An arginine on a β-strand, lying near two valines and several acidic residues, is the most distinctive feature of this site on a thioredoxin family protein from Actinomycetota. The binder was a 112-residue nanobody, numbered sequentially here. All the structures and binding outcomes below came from computation, and none was measured.

Target sequence: MGRFGATQAPRVVLYKAEGCHLCGRAKAQLAELRDELGFELVEIAIDSDPELESRYRELIPVVEIDGERVCTYYVQPEPFRRKLAAAQAAAETTGL

Starting nanobody: EVQLVESGGGLVQAGGSLRLSCVASGITISGNMMAWYRQPPGNERDWVATIIGKATAYADSVKGRFTVSRDNAKNTLYLQMNSLEPEDTATYYCWDQKEKIWGQGTLVTVSS

Modelled complex:
């Protein structure tokens, strides 16, 4: 038995809430970037968790890559591309 | 030493249910972002479900059928899998983002 598929794409997390108008746009932008760049997109609604809501309520939509915040409020594609590329490079060097 | 150990896999008929466990040692998983992934035979590892705090998210292919949960007192992550289909056949892995570690996997085989 061994590891397959070498390195998985870095996980991209979108923190959102119900009634968040900007979150829909952010999701659409991230879906297009996912189709272009090949990453997993995970959407987390903060509404059910008081700690997440406290942390993110004033900043949503928030995008993190491998736990590092890369965008708040608006997705900016070029900065996102750079940060994703950096995360992918780091994953490759840590023995993934 | 930090470890994640999955269990609960096995052979089940389509339409059946299984509950997978992922027991963590050497770390406290309370509040961590943790996830379940699966690797179908001959394919890449695919995301299944994520939990952070009380918030959860699911891949479209399992939404409504699978439930991820966490028992902080037992330091254990669970995946309840209902209405299983042959396409759910895979080795299931748990993942902890904080330590960036995988478990060894547990095989689930769904027969028609």

Initially, binder Tyr37 hydrogen-bonded to that arginine, Arg11, and to target Glu40. Binder Met33 rested on target Val13, while binder Trp47 and Thr50 covered target Val42. Each mutant was compared with the template, meaning the best design so far.

## Mutant 1

With Gly53Arg/Lys54Asn/Ala57Pro, the binder was predicted to fall far short of the template. In CDR2, Gly53 had grazed target Asp49, Lys54 had made a backbone hydrogen bond to it, and Ala57 had brushed the target's Val42–Ile44 strand. No reliable pose emerged, perhaps because replacing glycine and adding proline restricted the loop.

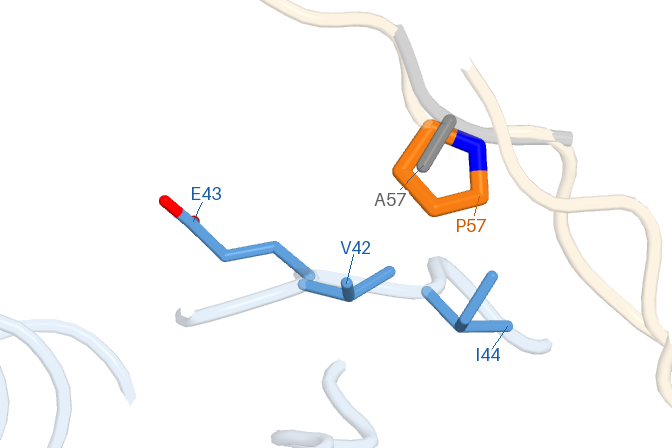
Ala57Pro overlaid on the template's pose near target Val42, Glu43 and Ile44, with the old side chain gray, the new one orange and target residues blue. These views use one predicted model apiece and draw its polar contacts as dashes; the text counts only contacts that most of the models share.

## Mutant 2

For Ile52Tyr, predicted binding held steady. The CDR2 isoleucine had packed against target Ile44 and Leu52. Tyrosine kept Leu52, exchanged Ile44 for Tyr15 and hydrogen-bonded to target Arg55. Binder Tyr37 and Thr50 lost packing on target Arg11 and Val42, respectively, possibly cancelling the gain. Isoleucine stayed.

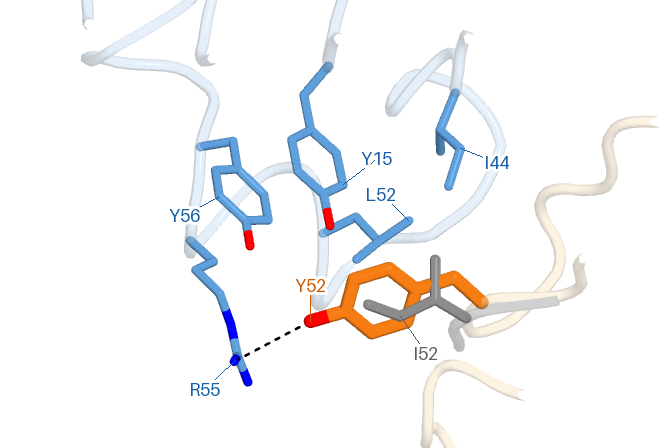
Ile52Tyr among target Tyr15, Ile44, Leu52 and Arg55.

## Mutant 3

A quick pass on Ser30Arg/Gly31Arg/Gln97Glu suggested better binding in the model. In CDR1, Arg31 formed a salt bridge with target Glu51 where glycine had made no stable contact, while position 30 remained unengaged. In CDR3, position 97 traded packing on target Asp66 for a hydrogen bond to the Gly67 backbone. The charge pairing plausibly helped, though the mutations weren't separated. All three entered the template.

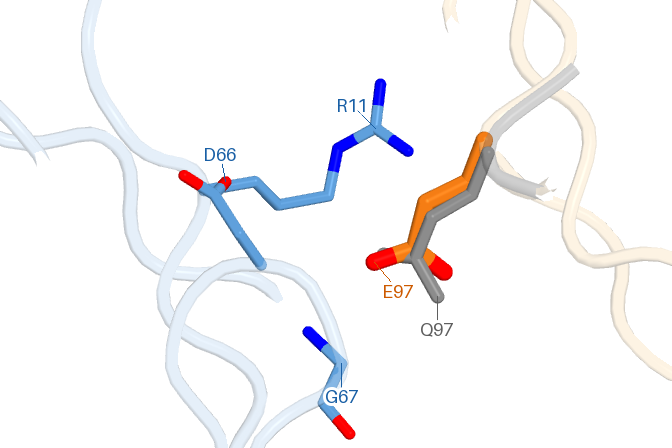
Gln97Glu near target Arg11, Asp66 and Gly67.

## Mutant 4

It seemed that Arg31Tyr/Gly53Asp/Glu97Ile left predicted affinity far lower. The mutant couldn't be placed with confidence. Tyrosine could not reproduce Arg31's salt bridge to target Glu51, nor isoleucine Glu97's hydrogen bond, and Asp53 may have been repelled by target Asp49.

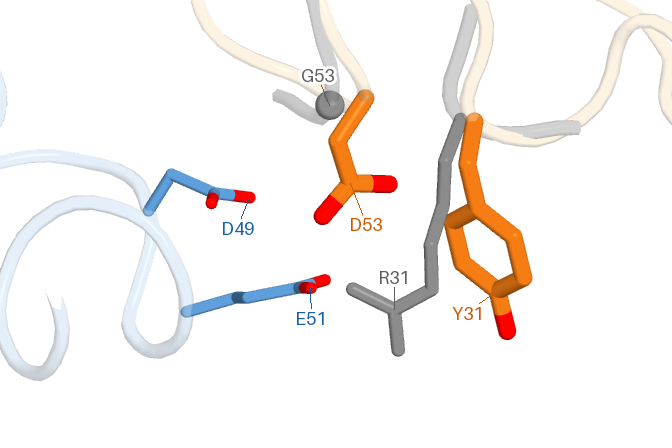
Arg31Tyr/Gly53Asp overlaid on the template's pose near target Asp49 and Glu51.

## Mutant 5

Carrying Gly53Pro/Ala55Gly/Glu97Tyr, the nanobody was expected to bind far more weakly than the template, and had no dependable pose. Ala55 had lightly touched the target around Ile44 and Asp49, and Glu97 had bonded to target Gly67. Adding proline and moving the glycine may have reshaped CDR2.

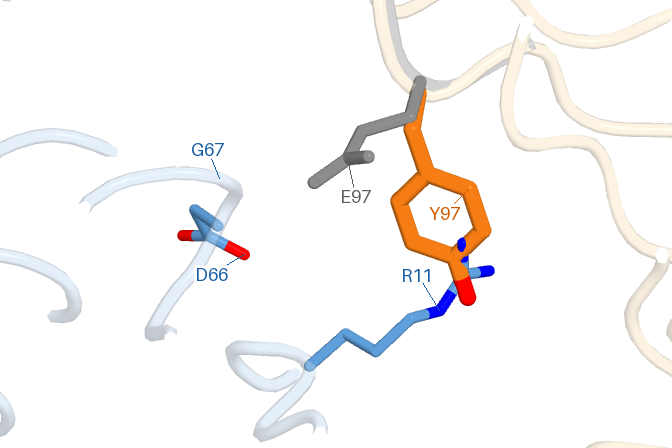
Glu97Tyr overlaid on the template's pose near target Arg11, Asp66 and Gly67.

## Mutant 6

With Ile101Phe, the binder outperformed the template in the prediction. The CDR3 isoleucine had no lasting contact, whereas phenylalanine packed against Gly2, Arg3 and Phe4 at the target's N-terminus. Binder Trp95 gained a hydrogen bond to the target's Gly5 backbone and, along with Tyr37, packed on target Thr7. The broad ring probably helped settle this stretch against the binder.

Binder Trp102 lost its packing on target Gln8, and Glu97 its bond to Gly67. This mutant became the template, in which Glu97 formed a salt bridge with target Arg11, and Arg31 paired with both Asp49 and Glu51.

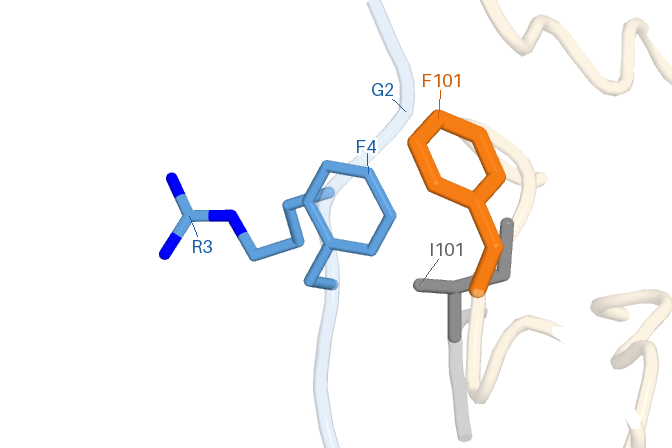
Ile101Phe beside target Gly2, Arg3 and Phe4.

## Mutant 7

For Asn32Asp/Glu97Gln/Phe101Ile, computed binding was lower. Position 32 in CDR1 had no steady contact either way. Neutral Gln97 gave up the salt bridge to target Arg11 and only grazed Asp66 and Gly67. Ile101 let go of the target's N-terminus, and Trp95 lost target Gly5 and Thr7. Either reversion could have accounted for the drop.

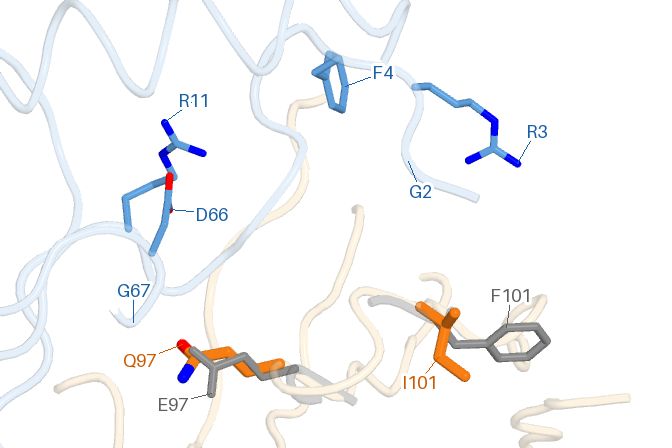
Glu97Gln/Phe101Ile with target Gly2, Arg3, Phe4, Arg11, Asp66 and Gly67.

## Mutant 8

A first look at Lys54Arg/Ala57Ser/Glu97Gly predicted a large loss of binding, with no trustworthy pose. The CDR2 mutations, beside target Asp49 and the Val42–Ile44 strand, were chemically mild. Removing the carboxylate that paired with target Arg11 was a likelier cause, though it wasn't isolated.

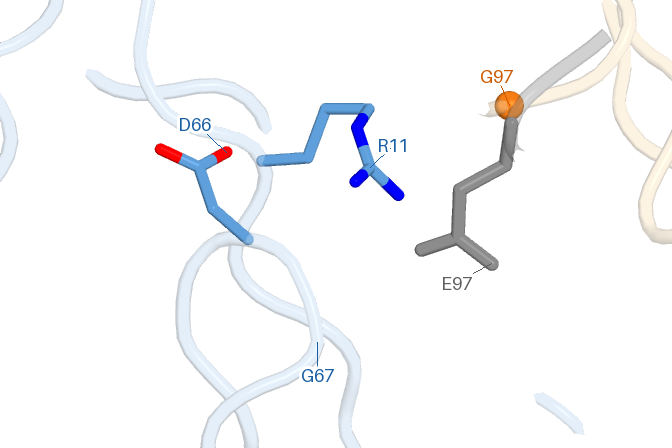
Glu97Gly overlaid on the template's pose near target Arg11, Asp66 and Gly67.

## Mutant 9

It appeared that Arg31His/Trp95Tyr/Phe101His left modelled affinity much lower. His31 offered target Glu51 a hydrogen bond in place of the salt bridges. Tyr95 and His101 lost their predecessors' contacts with the target's N-terminal stretch and Arg11, so aromatic character alone apparently wasn't enough. The pose shifted, with binder Lys100 leaving target Gly5 for the Asp66 backbone.

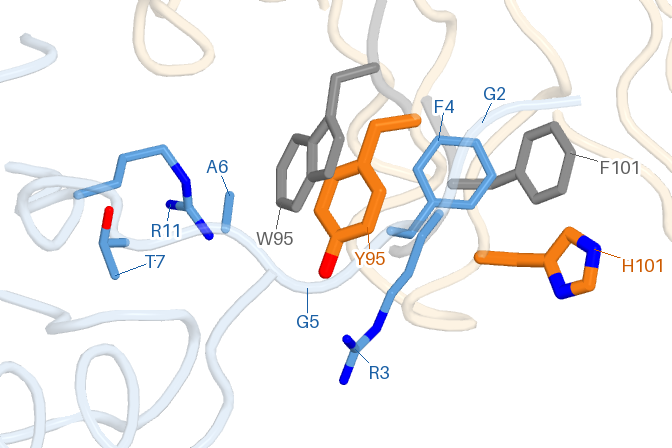
Trp95Tyr/Phe101His with target Gly2 through Thr7 and Arg11.

## Mutant 10

Carrying Ile29Leu/Glu99Lys/Phe101Ile, the nanobody was predicted to be a weaker binder than the template. Position 29 in CDR1 stayed unengaged, and position 99 in CDR3 lost a faint contact with target Phe4. Ile101 again failed to hold the N-terminus, and Trp95 again lost target Gly5 and Thr7, suggesting that those contacts depended on Phe101.

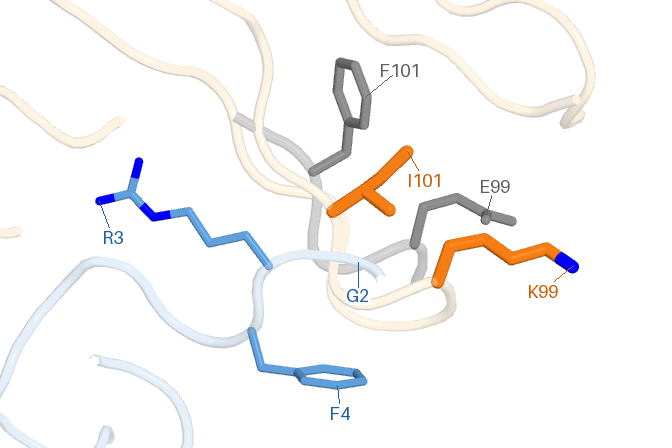
Glu99Lys/Phe101Ile near target Gly2, Arg3 and Phe4.

## Mutant 11

With Gly53Asp/Trp95Met/Lys100Thr, the binder badly underperformed the template in the model, and its placement was uncertain. Methionine lacked the indole NH that Trp95 could offer target Gly5, and Asp53 again put an acid near target Asp49. Lys100 had paired backbones with Gly5 while sitting near the like-charged Arg11, but any relief from removing its charge went unseen.

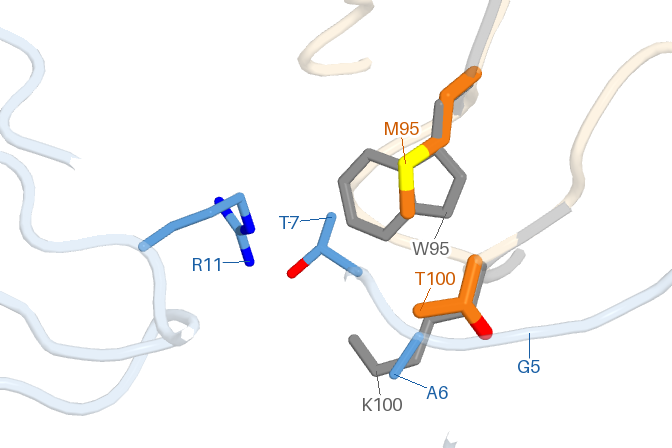
Trp95Met/Lys100Thr overlaid on the template's pose near target Gly5, Ala6, Thr7 and Arg11.

## Mutant 12

For Ile52Leu/Thr56Ile/Glu97Thr, expected binding was far lower, and no convincing pose was found. Ile52 had packed on target Ile44 and Leu52, and Thr56 had skimmed Glu43 and Ile44. Since position 52 had tolerated tyrosine, leucine was a less obvious suspect than the bulkier residue at 56 or the loss of Glu97's charge.

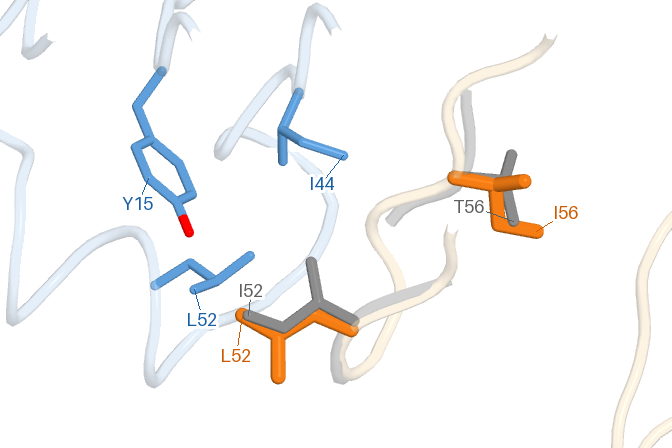
Ile52Leu/Thr56Ile overlaid on the template's pose near target Tyr15, Ile44 and Leu52.

## Mutant 13

A check of Arg31Asp suggested that it hurt predicted binding. Arginine had bridged target Asp49 and Glu51, while aspartate made no stable contact. Binder Lys54 and Trp47 also lost packing on target Asp49 and Glu40, respectively. This lone charge reversal supported the inference that the acidic patch preferred a positive partner.

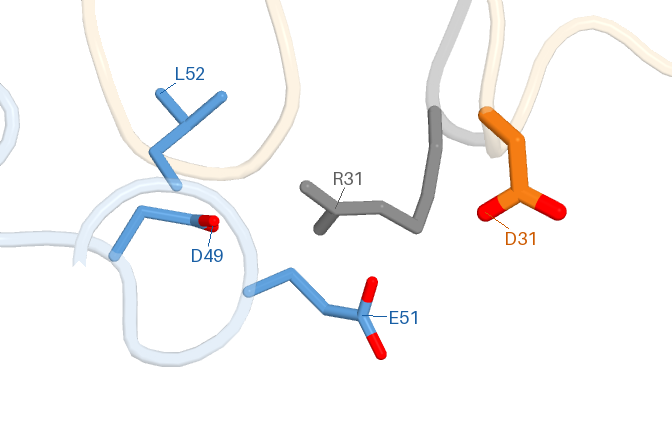
Arg31Asp near target Asp49, Glu51 and Leu52.

## Mutant 14

It seemed that Gly53Lys/Lys54Tyr/Thr56His left computed affinity far lower, without a reliable pose. Positions 53 and 54 had lain against target Asp49, and 56 beside Glu43 and Ile44. Lysine should have suited the local charge, so crowding or altered loop geometry was more plausible than repulsion.

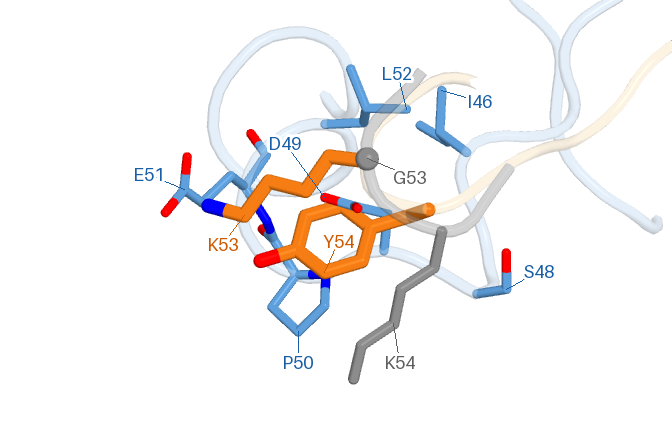
Gly53Lys/Lys54Tyr overlaid on the template's pose near target Ser48, Asp49, Pro50 and Glu51.

## Mutant 15

Carrying Ala55Pro, the nanobody was predicted to bind much more weakly than the template, and couldn't be confidently positioned. Alanine had only brushed target Ile44, Ala45, Ser48 and Leu52, too little to explain the loss. Proline removes a backbone NH and restricts rotation, so it probably distorted CDR2.

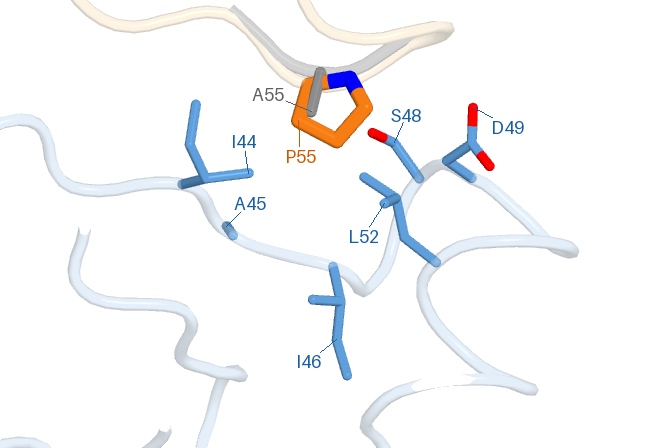
Ala55Pro overlaid on the template's pose near target Ile44, Ala45, Ser48 and Leu52.

## Mutant 16

With Ile52Tyr/Ala57Asn/Phe101Ile, the binder fell far below the template in the prediction and had no credible pose. Tyr52 had been neutral earlier, in a design that also had Ile101. Asn57 may have crowded the target's Val42–Ile44 strand, compounding the loss of Phe101's N-terminal packing.

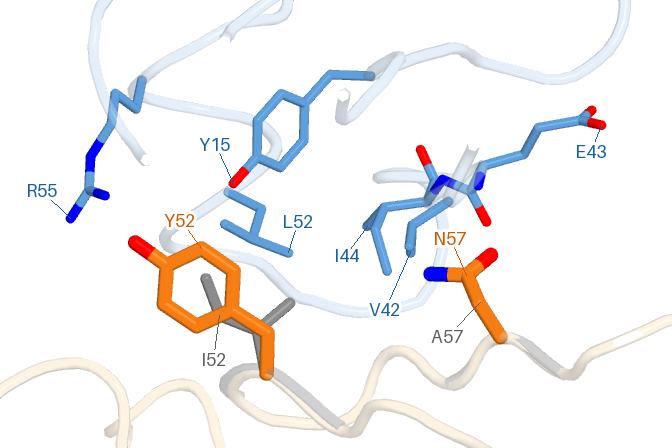
Ile52Tyr/Ala57Asn overlaid on the template's pose near target Tyr15, Val42, Ile44 and Leu52.

## What the predictions favored

The best design was mutant 6, carrying Ser30Arg/Gly31Arg/Gln97Glu/Ile101Phe relative to the start. Its predicted binding was far better than the starting nanobody's, and its interface was modelled with confidence.

Final sequence: EVQLVESGGGLVQAGGSLRLSCVASGITIRRNMMAWYRQPPGNERDWVATIIGKATAYADSVKGRFTVSRDNAKNTLYLQMNSLEPEDTATYYCWDEKEKFWGQGTLVTVSS

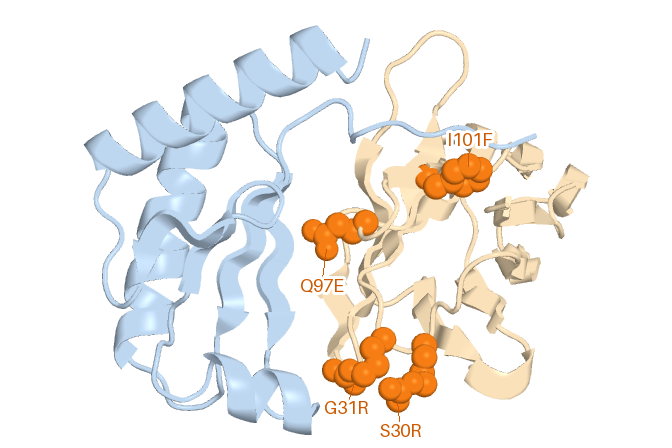
The final complex, with the target pale blue, the binder pale orange and side chains differing from the start as orange spheres.

The predictions favored phenylalanine at binder position 101, against target Gly2–Phe4, with tryptophan at 95 beside Gly5 and Thr7. Binder Lys100 and Trp102 held the same stretch through backbone hydrogen bonds. They also favored matched charges: arginine at 31 for target Asp49 and Glu51 and, less cleanly isolated, glutamate at 97 for Arg11. Binder Tyr37, Trp47 and Thr50 covered target Glu40 and Val42 but were never varied, and position 52 accepted isoleucine or tyrosine against target Leu52.

The clearest things to avoid were aspartate at 31, isoleucine at 101 and proline at 55. Every mutant that altered CDR2 positions 53–57 lost a dependable pose. Most carried several mutations, so individual blame was uncertain, but the predictions favored leaving that segment alone, with its small Gly53, Ala55 and Ala57.